User: The target is a putative gamma-glutamylcyclotransferase from Draconibacterium: MINVFVYGSLLFPEIADGLCGQTVKSEVATLKGFARVAIKGADYPAIIPMKNSEVKGKVLLHLNEKAIGLLAFYEGNEYKIVPVEVETDSLIINAIAFVWKAGYEFLEDFDWNKAQFKSESLEFYRDEIIPATVKEYYNQ

The starting nanobody, numbered sequentially, is: EVQLVESGGGLVQAGGSLRLFCAASGFTFSSYIMAWLRQAPGKRREWVALIYTDGSTKYADSVKDRFTISRDNAKNTVSLQMNSLKPEDTAIYFCARLVPGASLLWGQGTQVTVSS

Modelled complex:
Amino acid sequence: MINVFVYGSLLFPEIADGLCGQTVKSEVATLKGFARVAIKGADYPAIIPMKNSEVKGKVLLHLNEKAIGLLAFYEGNEYKIVPVEVETDSLIINAIAFVWKAGYEFLEDFDWNKAQFKSESLEFYRDEIIPATVKEYYNQ
Amino acid sequence: EVQLVESGGGLVQAGGSLRLFCAASGFTFSSYIMAWLRQAPGKRREWVALIYTDGSTKYADSVKDRFTISRDNAKNTVSLQMNSLKPEDTAIYFCARLVPGASLLWGQGTQVTVSS
């Protein structure tokens, strides 16, 4: 059982639950020492180490091996898995996060826009991308 | 460096046809679902067609039976054959890489203009 800190598309239950095939328990959480940035030509974000910065997101709780496999496949190889501590209202929780590794030249110098993602991208992810991801995962 | 470069756009009369091409580089092309998206003036970007790694396809209702997506894994290309074009098909068309990979990443686009 592993906790995962999420900060982009997986903030939305339509995506996280759809990918994992079940309702995923989560809590609002903060990751210190990182900044979230938009990615050039993409609608999903990255996080990178950055002193005196923090990322507000969620921790997905108690994910099993099957769910972790799906998440890792969904994230692909532009990210590395990094052990992190995240702060909730009541606790510090050990988790993993998917931290950008592909190169900073692909990143914008501004934050990812969650509201824009919700209005412009969420329906396509829910209805097409996530089902397609699950299909591809089980066909490999 | 991941690159998606679209070409083949242009001006065409209603009822005509165009074929768009996308050249992909910088990733293992055969392992990704590929897509075409479009964005008309004043409208949000919408998906048009998907092609899975096994070659199976899916289309938006607005283009079904008129458009055909295909891929050539040997050449790292995706194409979109567009037939029976309508003025409402006027848009910038983007090649996109979907999964795996946190998801939607797209190129610079190619303009398609359908005149009446």

Advisor: All structures and binding effects here are model predictions, not experimental results.

User: What does L104I do in the binder's CDR3?

Advisor: Leu104 touches the target's Asp43 and Phe124, and its backbone hydrogen-bonds to Asp43 and Tyr125. The substitution is predicted to impair binding, so it is dropped. Ile104 meets Phe124, Tyr125 and Ile129 but loses those bonds. Branching near the backbone may shift the loop.

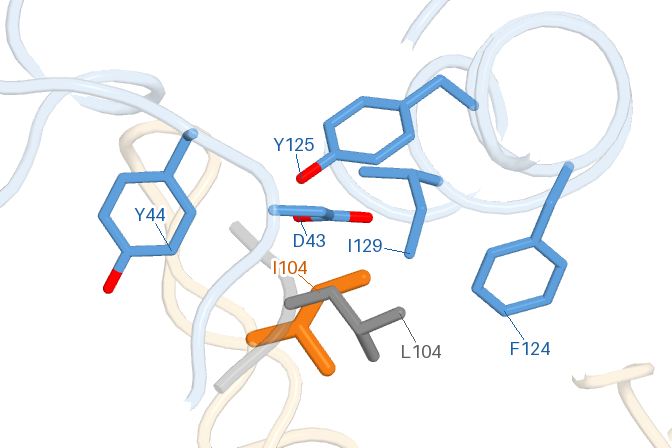
L104I near the target's Asp43, Phe124 and Tyr125, with the old side chain gray, the new one orange and target residues blue. In every panel, a dashed line is a polar contact in that particular model; a bond that most other predictions lack is treated as absent in the text.

User: And L98A, also in CDR3?

Advisor: Leu98 only grazes the target's Phe124 and Ile129. With alanine, the nanobody is more likely to bind, by the model, and this becomes the working design. Ala98 itself hardly contacts the target, but neighboring Val99 now reaches Ile129. Less bulk may let the loop settle.

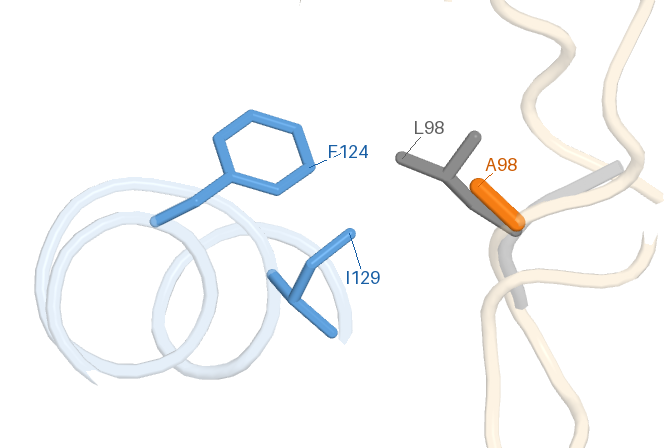
L98A with the target's Phe124 and Ile129.

User: What about L104K?

Advisor: Leu104 lies against the target's Asp43, Phe124 and Tyr125. Lysine is predicted to destabilize the complex severely and is not kept. It forms a salt bridge with Asp43 but loses leucine's backbone hydrogen bonds. A charge probably suits these aromatic surroundings poorly.

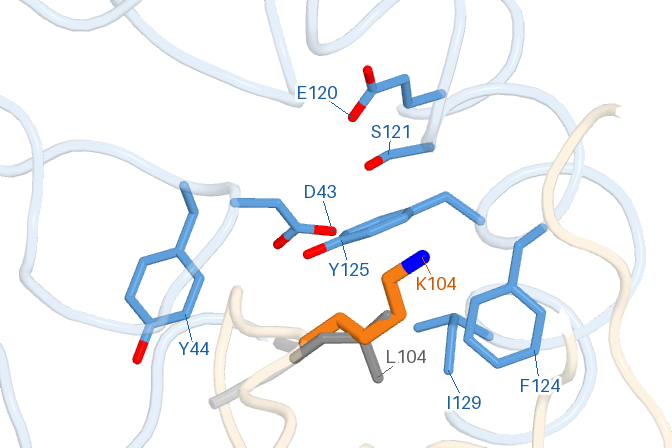
L104K with the target's Asp43, Phe124 and Tyr125.

User: How do I33S, A98L and V99I fare together?

Advisor: Ile33 in CDR1 touches the target's Ala132 and Glu136, Ala98 brushes Ile129, and Val99 contacts Ile129 and Thr133. The set is predicted to impair binding greatly and is discarded. Ser33 hydrogen-bonds to Glu136, Leu98 finds no lasting contact, and Ile99 shifts toward Ala132 and Glu136. The binder's Arg97 loses its salt bridge to Glu78, suggesting a displaced CDR3, though no single substitution can be blamed.

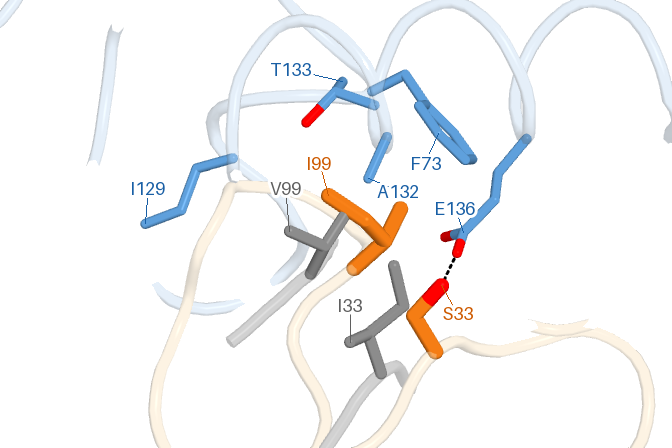
V99I and I33S with the target's Ile129, Ala132, Thr133 and Glu136.

User: The next round pairs T53Y with L105Q.

Advisor: Thr53 in CDR2 hydrogen-bonds to the target's Glu136, while Leu105 in CDR3 skims Lys40, Gly41, Ala42 and Tyr44. By the model, the variant is far less likely to bind, so the working design stands. Gln105 touches Ala42, and Tyr53 meets Glu136 without the hydrogen bond. CDR3 also loses bonds to Tyr74, and either loss could matter.

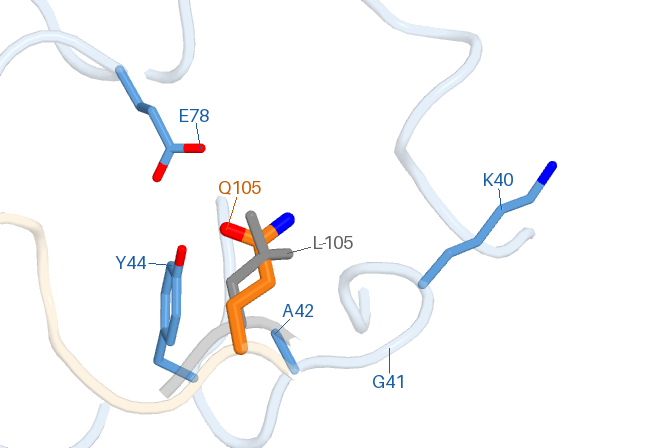
L105Q with the target's Lys40, Gly41, Ala42 and Tyr44.

User: What happens with Y32A and S103G?

Advisor: Tyr32 in CDR1 grazes the target's Asn77, and Ser103 in CDR3 rests against Tyr125. The pair is predicted to stabilize the complex, and both join the working design. Neither new residue touches much, but the binder's Ala102 gains contact with Glu75, and Leu104 adds a backbone hydrogen bond to Asp43. Glycine may ease the loop's turn, although its effect isn't isolated.

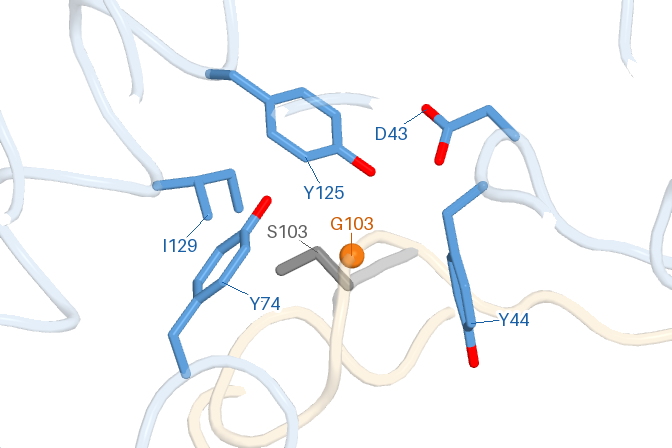
S103G with the target's Asp43, Tyr44 and Tyr125.

User: And V99W?

Advisor: Val99 sits against the target's Ile129 and Thr133. Tryptophan is predicted to impair binding, so valine stays. The ring reaches Phe73, Thr133 and Glu136 but leaves Ile129, and the binder's Gly101 loses its backbone bond to Tyr74. The extra bulk probably nudges the loop's tip aside.

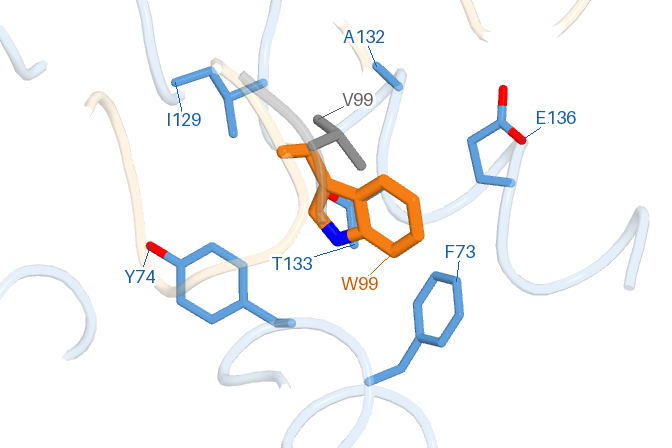
V99W with the target's Phe73, Ile129, Thr133 and Glu136.

User: What about A98L with A102P?

Advisor: Ala98 lightly touches the target's Ile129. Ala102, in CDR3, nestles among Tyr44, Glu75 and Tyr79, its backbone bonded to Tyr74. This variant is less likely to bind, by the model, and is set aside. Leu98 contacts Phe124 and Ile129, and Pro102 occupies alanine's site, but both it and Gly101 lose their bonds to Tyr74's backbone. Proline's missing amide hydrogen could contribute, as could the leucine disfavored earlier.

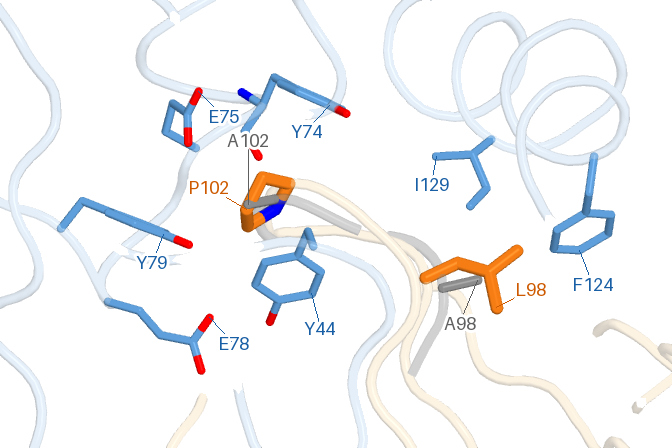
A102P and A98L with the target's Tyr44, Tyr74, Tyr79, Phe124 and Ile129.

User: How about T53L and G101V?

Advisor: Thr53 hydrogen-bonds to the target's Glu136, and Gly101 to the backbone of Tyr74. A large destabilization of the complex is predicted, and neither is kept. Leu53 touches Glu136 but has no hydroxyl to bond with, while Val101 only brushes Tyr74. The binder's Ala102 also loses contact with Tyr79, so valine may crowd the turn.

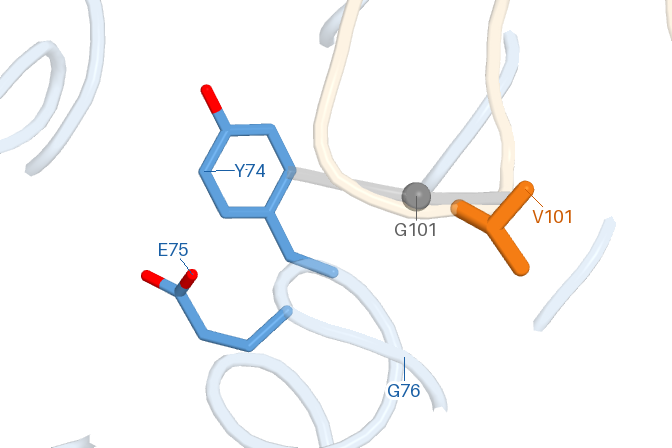
G101V with the target's Tyr74, Glu75 and Gly76.

User: What does L104P do?

Advisor: Leu104 contacts the target's Phe124 and Tyr125, with backbone bonds to Asp43 and Tyr125. Predicted binding is essentially unchanged, and leucine remains. Pro104 gives up those bonds and lies against Phe124, Tyr125 and Ile129. Isoleucine makes similar contacts yet fares worse, so contacts alone don't explain this. Proline's rigidity may compensate.

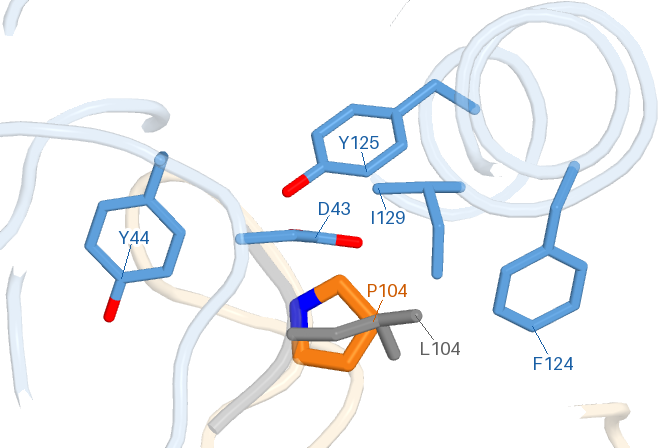
L104P with the target's Asp43, Phe124, Tyr125 and Ile129.

User: And P100A with G101Y?

Advisor: Pro100 in CDR3 rests on the target's Phe73, and Gly101 bonds to Tyr74's backbone. Together they are predicted to impair binding sharply and are dropped. Ala100 still meets Phe73, while Tyr101 trades the Tyr74 bond for a backbone bond to Tyr44. Losing proline's stiffness or glycine's freedom could reshape the turn.

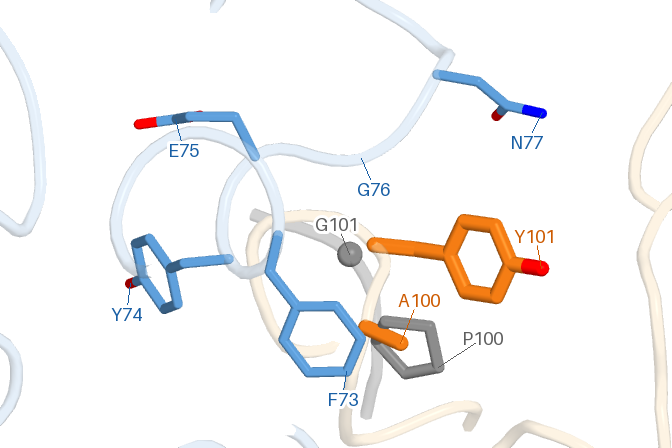
G101Y and P100A with the target's Phe73, Tyr74 and Glu75.

User: What if A98L, A102P and L104P are combined?

Advisor: Ala98 brushes the target's Ile129, Ala102 sits among Tyr44, Glu75 and Tyr79, and Leu104 touches Phe124 and Tyr125 while bonding to Asp43. The model finds this variant about as likely to bind, so the working design stands. Leu98 meets Phe124 and Ile129, Pro104 contacts Tyr125 and Ile129, and Pro102 gains a backbone bond to Tyr125. Adding L104P offsets the penalty of the other two, hinting that the prolines cooperate.

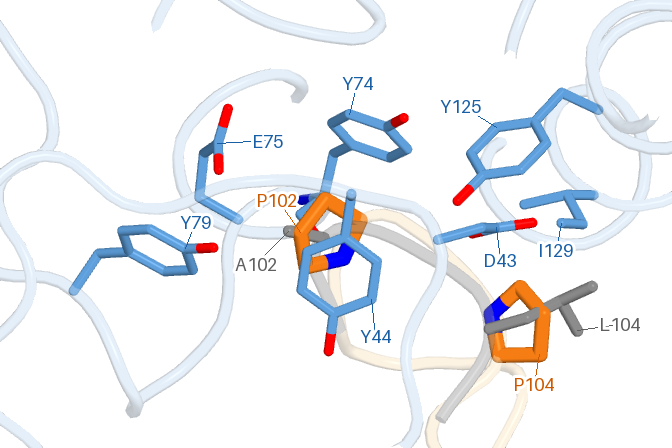
A102P and L104P with the target's Tyr44, Tyr74, Tyr125 and Ile129.

User: And A32Y, A102P and L104P?

Advisor: Ala32 has no lasting target contact. Ala102 bonds to the target's Tyr74 beside Tyr44 and Tyr79, and Leu104 lies against Phe124 and Tyr125. This combination is predicted to improve binding and becomes the working design. Tyr32 merely grazes Asn77. Pro102 fits among Tyr44, Tyr74, Glu75 and Tyr79, bonding to Tyr74 and Tyr125, while Pro104 covers Phe124, Tyr125 and Ile129. The prolines may hold the loop in its bound shape. Both Ala98 and Tyr32 differ from the previous round, so the credit can't be divided.

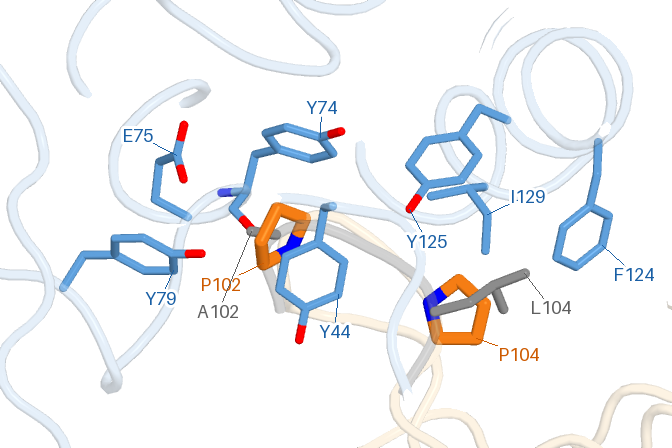
A102P and L104P with the target's Tyr44, Tyr74, Tyr79, Phe124 and Tyr125.

User: What about Y52Q, T53P and G101S?

Advisor: Tyr52 in CDR2 touches the target's Ala132, Thr53 bonds to Glu136, and Gly101 bonds to Tyr74. The trio is predicted to destabilize the complex greatly and is not kept. Gln52 hydrogen-bonds to Lys135, and Ser101 keeps the Tyr74 bond while adding one to Tyr44. However, Pro53 loses the Glu136 bond, and the binder no longer rests on Ala132. A looser hold on that helix may outweigh the gains.

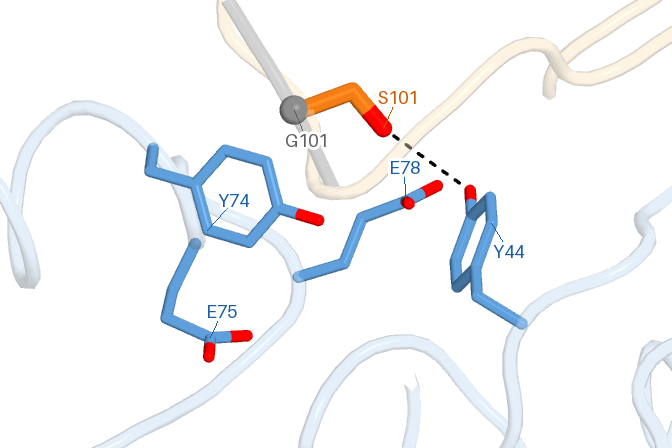
G101S with the target's Tyr44, Tyr74 and Glu75.

User: How do P102A, G103V and P104K fare?

Advisor: Pro102 sits among the target's Tyr44, Tyr74, Glu75 and Tyr79, Gly103 skims Tyr44 and Tyr125, and Pro104 covers Phe124, Tyr125 and Ile129. Binding is much less likely, by the model, and all are discarded. Ala102 retains only Tyr44, and Val103 touches Ile129. Lys104 turns toward Tyr44 and Glu78, whose salt bridge with the binder's Arg97 passes to the lysine. The loop appears to rearrange, abandoning much of its aromatic site.

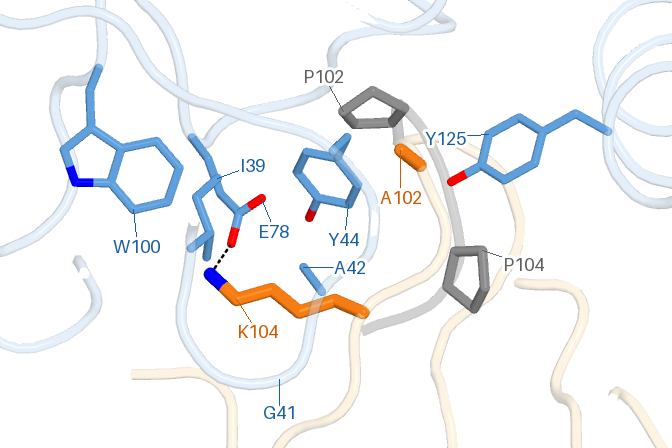
P104K and P102A with the target's Tyr44, Glu78 and Tyr125.

User: And L50I with K58Y, in CDR2?

Advisor: Leu50 grazes the target's Phe124 and Glu128, and Lys58 forms a salt bridge with Glu128. The pair is predicted to impair binding heavily and is dropped. Both new residues only brush Glu128. The lost charge pairing is the likeliest cause, though L50I may contribute.

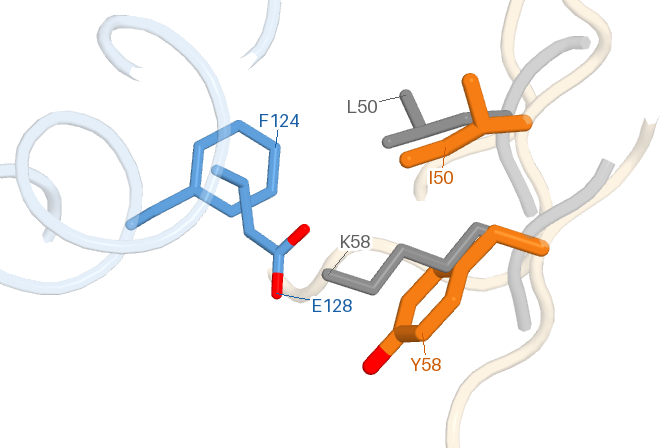
K58Y and L50I with the target's Phe124 and Glu128.

User: Which design is best overall?

Advisor: The one carrying L98A, A102P, S103G and L104P, with Tyr32 restored. It has a confidently modelled interface and is far more likely to bind than the start, by the model: EVQLVESGGGLVQAGGSLRLFCAASGFTFSSYIMAWLRQAPGKRREWVALIYTDGSTKYADSVKDRFTISRDNAKNTVSLQMNSLKPEDTAIYFCARAVPGPGPLWGQGTQVTVSS

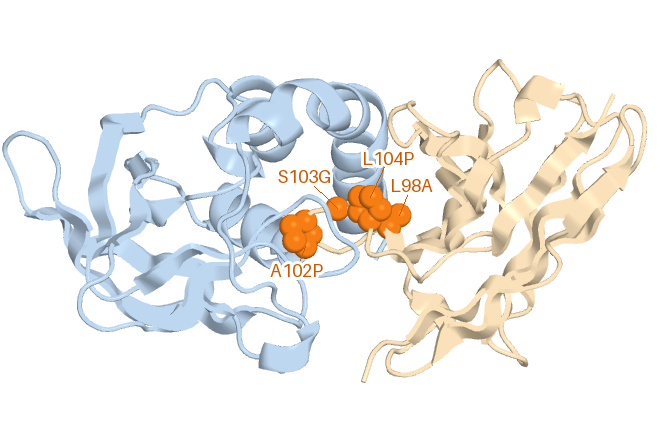
The final complex, with the target pale blue, the binder pale orange and side chains that differ from the start as orange spheres.

User: What does this target want from a binder?

Advisor: The predictions favor a compact, largely nonpolar CDR3 among the target's aromatic residues. That means a small Ala98, a modest Val99 against Ile129 and Thr133, Pro100 on Phe73, and Gly101 bonded to Tyr74's backbone. Paired prolines flank Gly103, with Pro102 by Tyr44, Tyr74 and Tyr79, and Pro104 on Phe124, Tyr125 and Ile129.

Around that core, the favored design offers polar partners to the target's glutamates: Thr53 for Glu136, Lys58 for Glu128 and Arg97 for Glu78. Its framework Trp47 lies on Phe124 and Glu128, and Trp106 on Gly41 to Asp43, though neither is varied here.

The predictions disfavor extra bulk at binder positions 98 and 99, and lysine or isoleucine at 104. Replacing Thr53, Lys58 or Gly101 also fares badly, but always alongside other substitutions, so their individual importance is less certain.